# Substitutions in a nanobody modelled against a nuclear transport factor 2 family protein

Target sequence: MAEPEIERLLARYCQRCDDGDWEAFAELFAVDARFVVMGRTSEGRAAIRAFLEGSMPPERRGKHLIAQSDVEVDASGDTAFAVTDFTFVAKVDGGYAITSAGRYHDDLRRDAGGEWRFARREIRFL

Starting nanobody (VHH) sequence: EVQLVESGGGVVQPGGSLRLSCVASRITGSIINMAWYRQTPGNQRDWLATISQTGVTLYADSVKGRFTVSRDNAKNTVYLQMNSLRPEDTALYYCRDEIFGYWGQGTLVTVSS

Backbone model:
Amino acid sequence: MAEPEIERLLARYCQRCDDGDWEAFAELFAVDARFVVMGRTSEGRAAIRAFLEGSMPPERRGKHLIAQSDVEVDASGDTAFAVTDFTFVAKVDGGYAITSAGRYHDDLRRDAGGEWRFARREIRFL
Amino acid sequence: EVQLVESGGGVVQPGGSLRLSCVASRITGSIINMAWYRQTPGNQRDWLATISQTGVTLYADSVKGRFTVSRDNAKNTVYLQMNSLRPEDTALYYCRDEIFGYWGQGTLVTVSS
């Protein structure tokens, strides 16, 4: 079943980004993947890593929390779409706060080795 | 590309107040996470305040209680209300888009008698 593997991919994005594991983070993406934020596109693993690493310095530690994803696998079994709500929780004076919220719109693709990867992720903030 | 324009700087006496504005244009959707910094000649830019997408605010200890950051999403504008100004607050003040790292050109605040 593709859906458990896809759910694992979506979870790993959050964890690897939060931990600053940028080498393993970049591997979640297809080599030609696109990452779209507010109409701007980062193309390829290196550009996607550079963007996320620049926006997630260690001093801005927090957690990406995702809800259950709405996943639709194509009849081919090799491509899928996912829509996932997210929040970002960050440390603030006196505790933790939700500092952003939004929705991921994902195109997913199974590579030649059978591994699911992001072909495209678009972030839409609430 | 996002363009940030600060305004509201000027000359004010110690103890006075100023309100700075930062207008974002050429933006898809609303401003997300925004911050204010200041810089004196020969020094790094110092972080002062952040306002997140959800309205969460954070302040540097040096300005806490005197400065207030706020936002008007309909105008894609962030404000910095500066009260109880001191000579050491004299600086070039910048806003910054914390998603993409863009800076405005700055607005000068001079606190002197």

The target is a nuclear transport factor 2 family protein from Actinomycetota. Residues are numbered sequentially along each chain, not by an antibody scheme.

The site meets all three binding loops of the nanobody. CDR1 rests on target Met38 and Phe125, while CDR2 lies along the target strand from Ala97 to Ala101 and reaches Val92. CDR3 covers hydrophobic target residues Val37, Met38, Phe51 and Phe125, together with Arg40 and Arg60.

All structures and binding effects here are computed predictions, not measurements. Each design adds binder substitutions to the parent, the best design so far, which is initially the starting nanobody.

## I27V + V56P + F100Y

Binder Ile27 touches target Met38, Val56 lies on target Ala97 and Thr99, and Phe100 covers target Val37, Met38, Arg40 and Phe51. If I27V + V56P + F100Y is introduced, the target is predicted to find the binder a looser partner.

Val27 makes no lasting contact, Pro56 trades target Thr99 for Val92, and Tyr100 hydrogen-bonds to the target Met38 backbone but leaves Val37 and Phe51. Lost hydrophobic packing may be responsible.

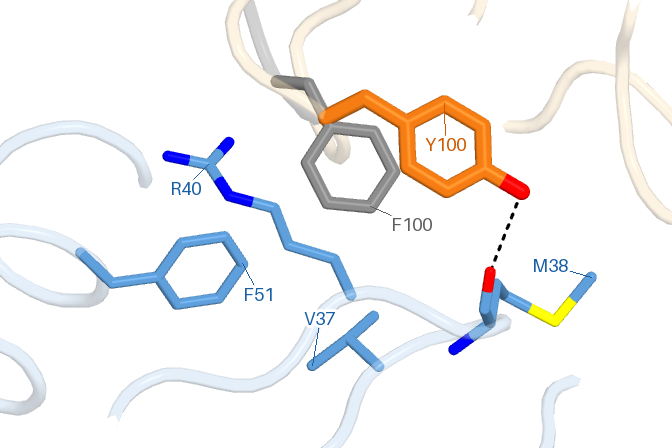
F100Y with target Val37, Met38, Arg40 and Phe51, showing the old side chain in gray, the new in orange and the target residues in blue. Only one of the repeated predictions is pictured each time, with dashes for its possible hydrogen bonds; some don't hold up in repeat predictions, and the text doesn't count them.

## T54F + Y102D

Binder Thr54 hydrogen-bonds to the backbone of target Ile98 and Thr99, and Tyr102 to target Arg40. After T54F + Y102D, predicted binding remains comparable, and the parent is kept.

Phe54 spreads over target Ile98 through Ala101 and Leu126, while Asp102 forms a salt bridge with Arg40. These gains may offset the lost hydrogen bonds.

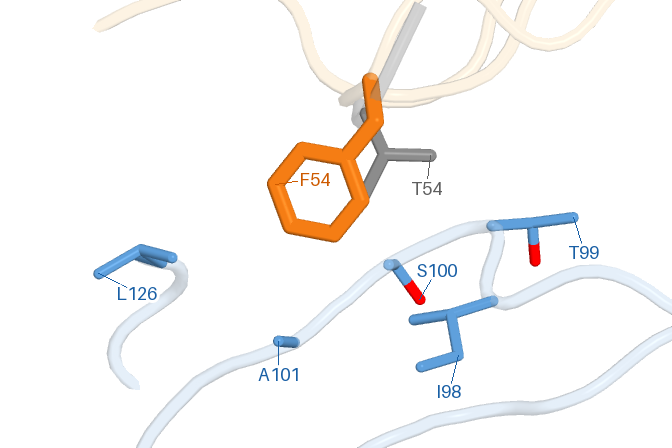
T54F with target Ile98, Thr99, Ser100, Ala101 and Leu126.

## S52R + I99N + Y102E

Binder Ser52 hydrogen-bonds to the target Thr99 backbone, Ile99 touches target Phe125, and Tyr102 meets target Arg40. S52R + I99N + Y102E versus the parent is computed to be far weaker.

The variant cannot be placed reliably, so its contacts are unknown. A long, charged arginine against the strand and a polar asparagine at a hydrophobic patch are both plausible liabilities.

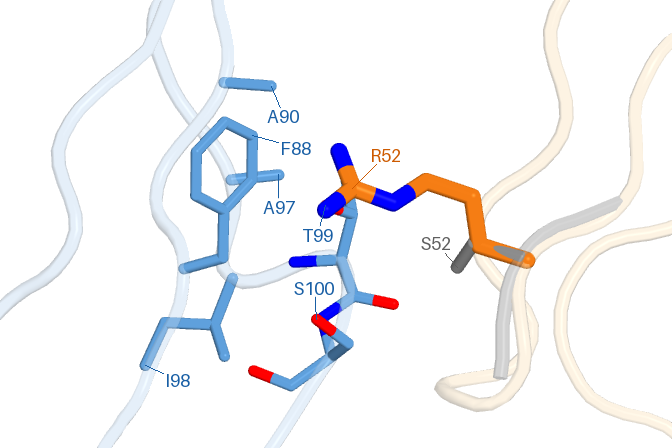
S52R, laid onto the parent's pose, with target Phe88, Ala90 and Ala97 through Ser100.

## I31L + S52A + I99F

Binder Ile31 has no stable contact, Ser52 bonds to target Thr99, and Ile99 meets target Phe125. The affinity of I31L + S52A + I99F is estimated to be close to that of the parent, which stays.

Leu31 remains unengaged, and Ala52 touches Thr99 without a hydrogen bond. Phe99 extends to target Val37 and Phe51, while binder Ile27 leaves target Met38. Gains and losses may cancel.

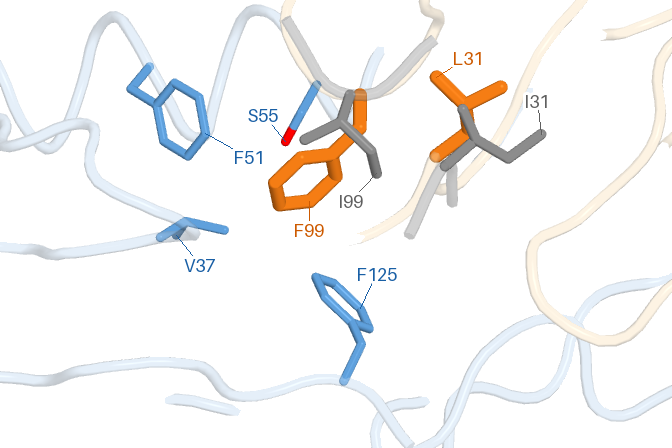
I99F and I31L with target Val37, Phe51, Ser55 and Phe125.

## V56F

Binder Val56, in CDR2, sits against target Ala97 and Thr99. Against the parent, V56F likely loses by a wide margin on predicted binding.

No dependable bound arrangement emerges. The space beside the target strand probably suits a compact valine, and an aromatic ring may prevent CDR2 from settling there.

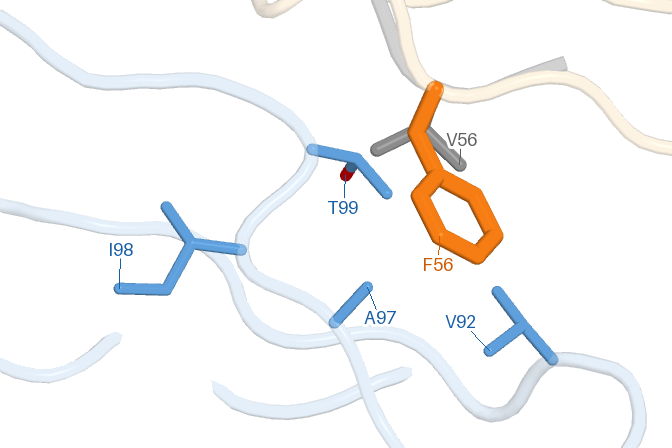
V56F with target Val92, Ala97, Ile98 and Thr99.

## L58E

Binder Leu58, also in CDR2, rests on target Val92. Per the model, L58E probably leaves recognition of the target intact, and it is not adopted.

Glu58 still touches Val92. Its methylene groups may stand in for leucine, suggesting that this contact does not need a wholly hydrophobic side chain.

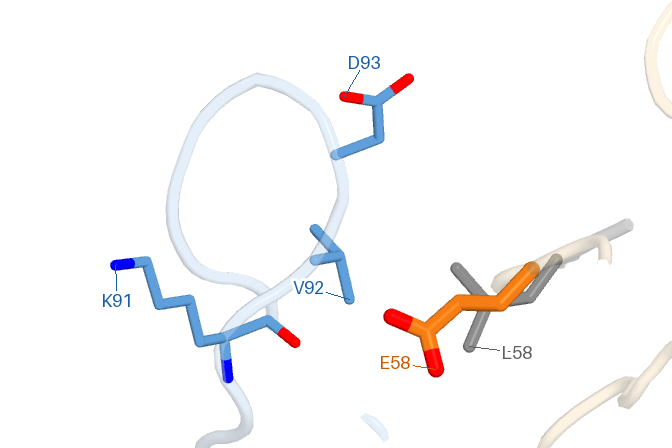
L58E with target Lys91, Val92 and Asp93.

## F100L

Binder Phe100, in CDR3, contacts target Val37, Met38, Arg40 and Phe51. If F100L is engineered in, the target is expected to find the binder a tighter partner. This design becomes the parent.

Leu100 gives up Phe51, but its backbone hydrogen-bonds to Arg40. Binder Ile99 gains packing on Met38 and a backbone hydrogen bond to target Ser55, while binder Tyr102 leaves Arg40. The smaller hydrophobic side chain may let the loop seat more comfortably.

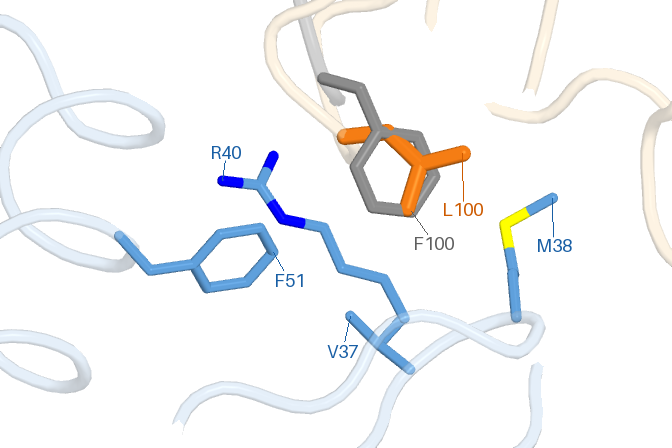
F100L with target Val37, Met38, Arg40 and Phe51.

## S30P

Binder Ser30, in CDR1, only grazes target Met38. Modelled binding after S30P remains comparable, so the parent stands.

Pro30 is equally peripheral, which may explain the tolerance. Binder Ile99 loses target Met38 and Ser55, and Leu100 stops packing against target Arg40, without evident cost.

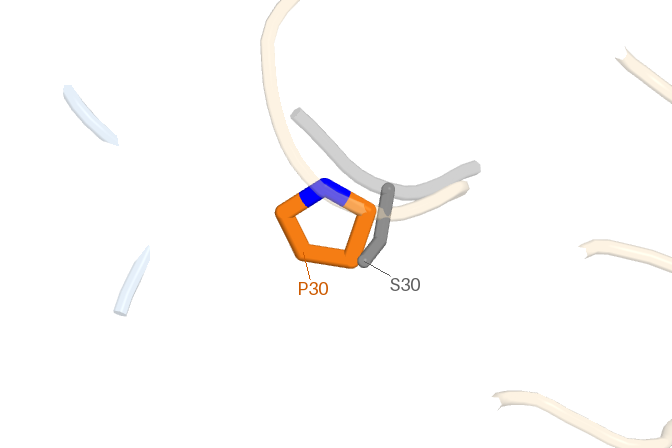
S30P, with no target residue near enough to be drawn.

## I32M + V56T

Binder Ile32 lies against target Met38 and Phe125, and Val56 against target Ala97 and Thr99. Compared with the parent, I32M + V56T is predicted to be much weaker.

Met32 keeps the same partners, but Thr56 merely brushes the target. Despite new contacts elsewhere, binder Ile27 and Thr28 leave Met38, and binder Ser52 loses its bond to Thr99. A hydroxyl may suit position 56 poorly, although either substitution could contribute.

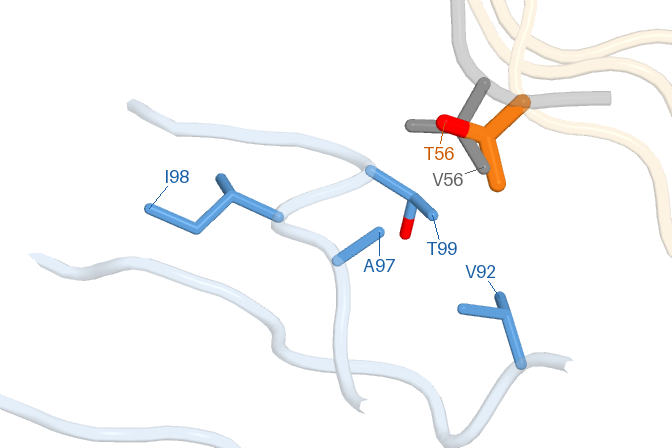
V56T with target Val92, Ala97, Ile98 and Thr99.

## S52F + T57Y + L58R

In CDR2, Ser52 bonds to target Thr99, Thr57 has no persistent contact, and Leu58 touches target Val92. The affinity of S52F + T57Y + L58R is estimated to be higher than the parent's, and all three substitutions are carried forward.

Phe52 loses the hydrogen bond but spans Val92 and Thr99. Arg58 retains Val92, which binder Val56 now also reaches. The backbones of binder Tyr57 and Tyr59 hydrogen-bond to target Asp93. Broader packing and backbone pairing probably secure CDR2, though the individual contributions are not separated here.

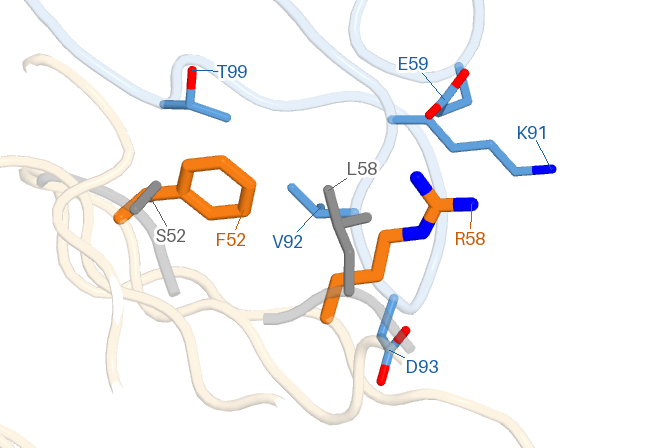
L58R and S52F with target Glu59, Lys91, Val92, Asp93 and Thr99.

## I32T + T54N + V56M

Binder Ile32 touches target Met38 and Phe125, Thr54 bonds to target Ile98 and Thr99, and Val56 contacts target Val92, Ala97 and Thr99. Against the parent, I32T + T54N + V56M likely loses heavily on computed binding.

Thr32 disengages, as do binder Ile27 and Thr28. Asn54 keeps only the Ile98 bond, Met56 leaves Thr99, and binder Gln53 loses its backbone pairing with Thr99. Both CDR1 and CDR2 appear to loosen.

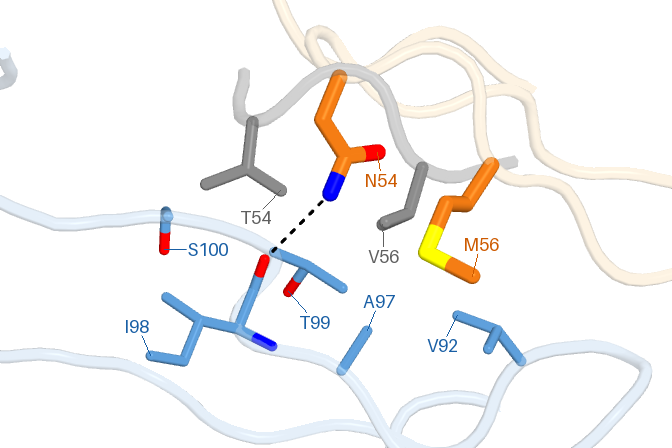
T54N and V56M with target Val92 and Ala97 through Ser100.

## F52V + R58S

Binder Phe52 covers target Val92 and Thr99, and Arg58 also touches Val92. Per the model, F52V + R58S probably impairs recognition severely.

Val52 reaches only Thr99, Ser58 has no stable contact, and binder Val56 leaves target Ala97 and Thr99. The shorter side chains seem unable to cover Val92 and support the neighbouring packing.

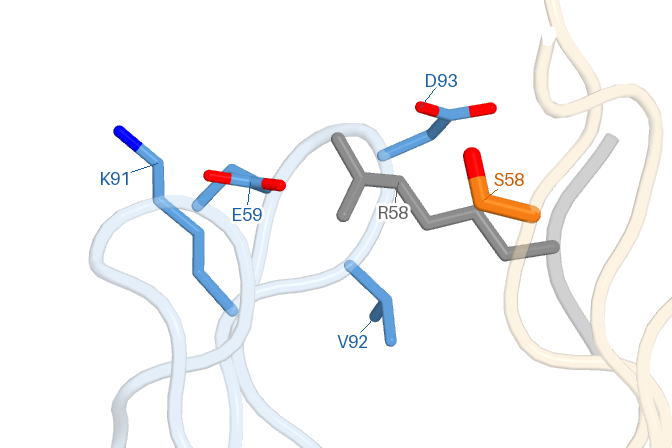
R58S with target Glu59, Lys91, Val92 and Asp93.

## I32M

Binder Ile32, in CDR1, sits against target Met38 and Phe125. If I32M alone is introduced, the target is predicted to find the binder a looser partner.

Met32 touches the same residues, so the contacts do not explain the result. The branched, less flexible isoleucine may simply fit better.

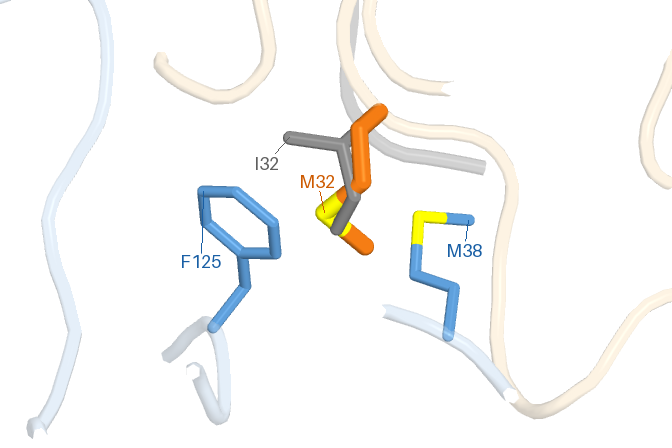
I32M with target Met38 and Phe125.

## I32L + Y59K + D97G

Binder Ile32 contacts target Met38 and Phe125, the Tyr59 backbone bonds to target Asp93, and Asp97 skims target Met38. After I32L + Y59K + D97G, predicted binding deteriorates.

Leu32 and Lys59 preserve their contacts, Gly97 makes no lasting one, and binder Ile27 and Thr28 leave Met38. Altered branching at position 32 or a more flexible CDR3 could unsettle the packing there.

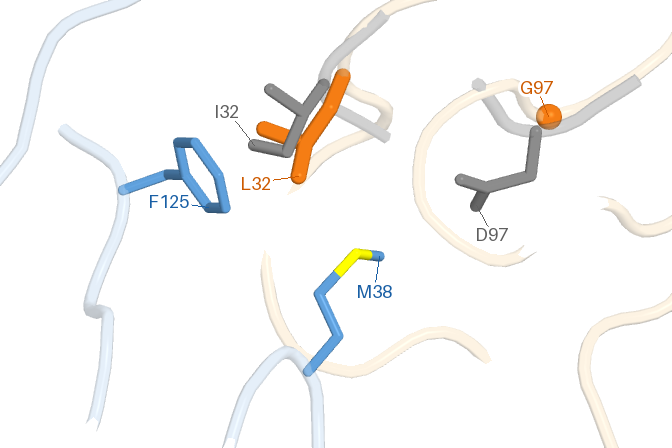
I32L and D97G with target Met38 and Phe125.

## F52Q

Binder Phe52 bridges target Val92 and Thr99. F52Q versus the parent is modelled as far weaker.

Gln52 retains only Thr99. Binder Thr54 loses its backbone pairing with that residue, and binder Val56 loses its packing there. This single substitution suggests that the hydrophobic ring helps hold the parent's CDR2 against the target strand.

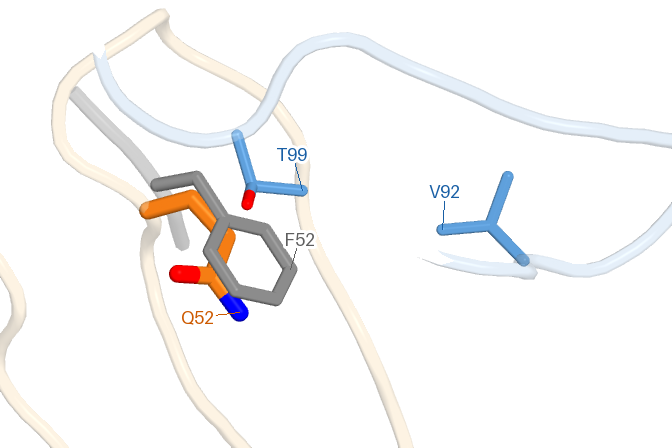
F52Q with target Val92 and Thr99.

## Y57T + I99F + L100F

Binder Tyr57 pairs with the target Asp93 backbone, Ile99 touches target Met38 and Phe125, and Leu100 touches target Met38 and Arg40. The affinity of Y57T + I99F + L100F is estimated to be far below the parent's.

Both phenylalanines reach target Val37 and Phe51. However, binder Thr57 and Tyr59 make no bond to Asp93, and binder Phe52 leaves target Val92. A loosened CDR2 and the reversal of F100L could account for the decline.

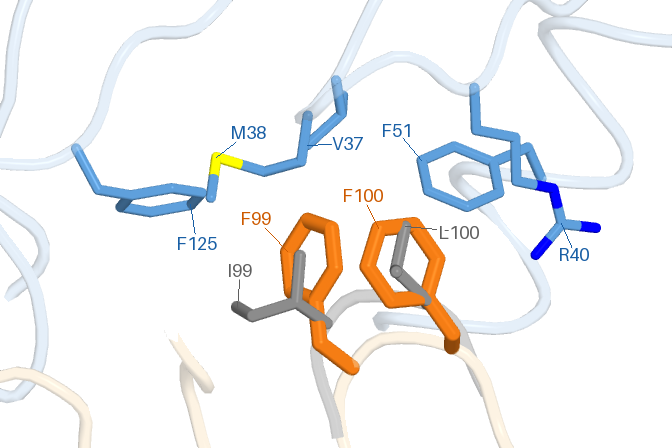
L100F and I99F with target Val37, Met38, Arg40, Phe51 and Phe125.

## E98F

Binder Glu98, in CDR3, forms a salt bridge with target Arg60. Against the parent, E98F likely loses on predicted binding.

The binder adopts a different pose, with Phe98 on target Val37, Met38 and Phe125. The salt bridge may help orient the binder, a role that extra hydrophobic packing apparently does not replace.

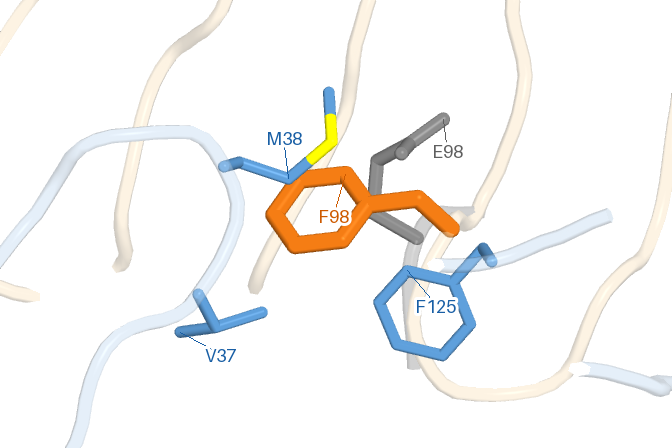
E98F with target Val37, Met38 and Phe125, the parent laid onto the new pose.

## I99F + G101Q

Binder Ile99 rests on target Met38 and Phe125, while Gly101 has no consistent contact. Per the model, I99F + G101Q probably enhances recognition, and this design becomes the parent.

Phe99 adds target Val37 and Phe51. Gln101 hydrogen-bonds to the Phe51 backbone and lies against target Gly54, although binder Lys64 loses its salt bridge with target Asp93. Fuller coverage of the hydrophobic patch and helix may explain the gain, but neither substitution is tested alone.

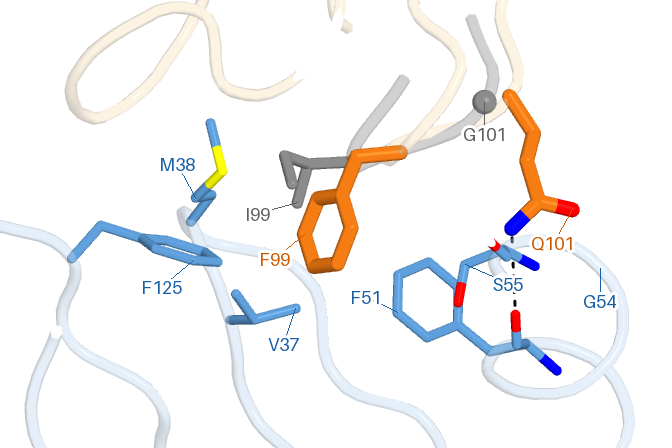
I99F and G101Q with target Val37, Met38, Phe51, Gly54, Ser55 and Phe125.

## T28F

Binder Thr28, in CDR1, touches target Met38. If T28F is engineered in, the target is expected to find the binder an essentially unchanged partner, and the parent is retained.

Phe28 contacts Met38 and also target Gly39. The ring may bury too little surface on this loop to matter.

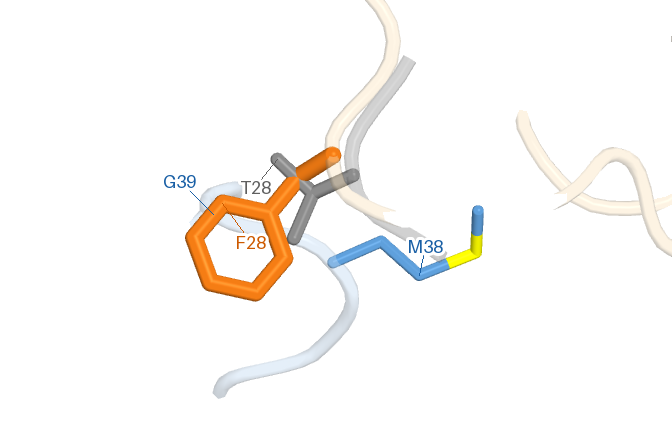
T28F with target Met38 and Gly39.

## S52F + T57Y + L58R + I99F + F100L + G101Q

The best design overall carries these six substitutions. It is predicted to bind far better than the starting nanobody, and its interface is modelled with confidence.

Final sequence: EVQLVESGGGVVQPGGSLRLSCVASRITGSIINMAWYRQTPGNQRDWLATIFQTGVYRYADSVKGRFTVSRDNAKNTVYLQMNSLRPEDTALYYCRDEFLQYWGQGTLVTVSS

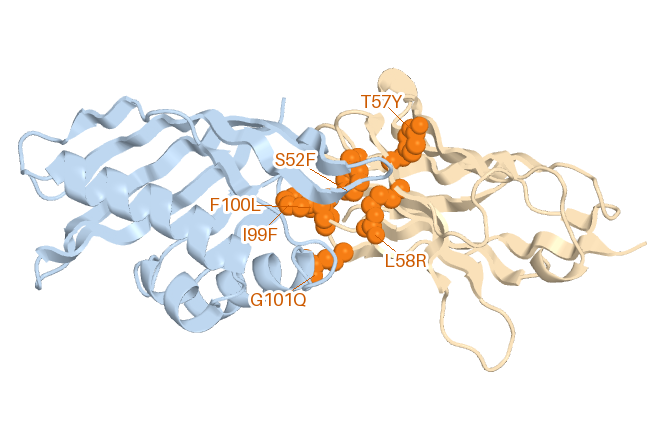
The final complex, with the target in pale blue, the binder in pale orange and side chains that differ from the start as orange spheres.

## What this target wants from a binder

Along the target strands, the predictions favor backbone hydrogen bonds supported by hydrophobic packing. Binder Gln53 and Thr54 pair with target Thr99, and binder Tyr57 and Tyr59 bond to target Asp93. Over target Val92 and Thr99, the preferred binder residues are an aromatic Phe52 and a compact Val56. Position 58 appears to need length more than a particular charge.

At target Val37, Met38, Phe51 and Phe125, the predictions favor a branched Ile32 and the combination of aromatic Phe99, smaller aliphatic Leu100 and hydrogen-bonding Gln101 in the binder. An acidic binder Glu98 complements target Arg60.

The predictions argue against bulk at binder position 56, aromatic rings at 100, replacing Ile32, exchanging Phe52 for a smaller or polar residue, and trading the Glu98 charge for a ring. Proline at 30 and phenylalanine at 28 are tolerated but bring no predicted gain.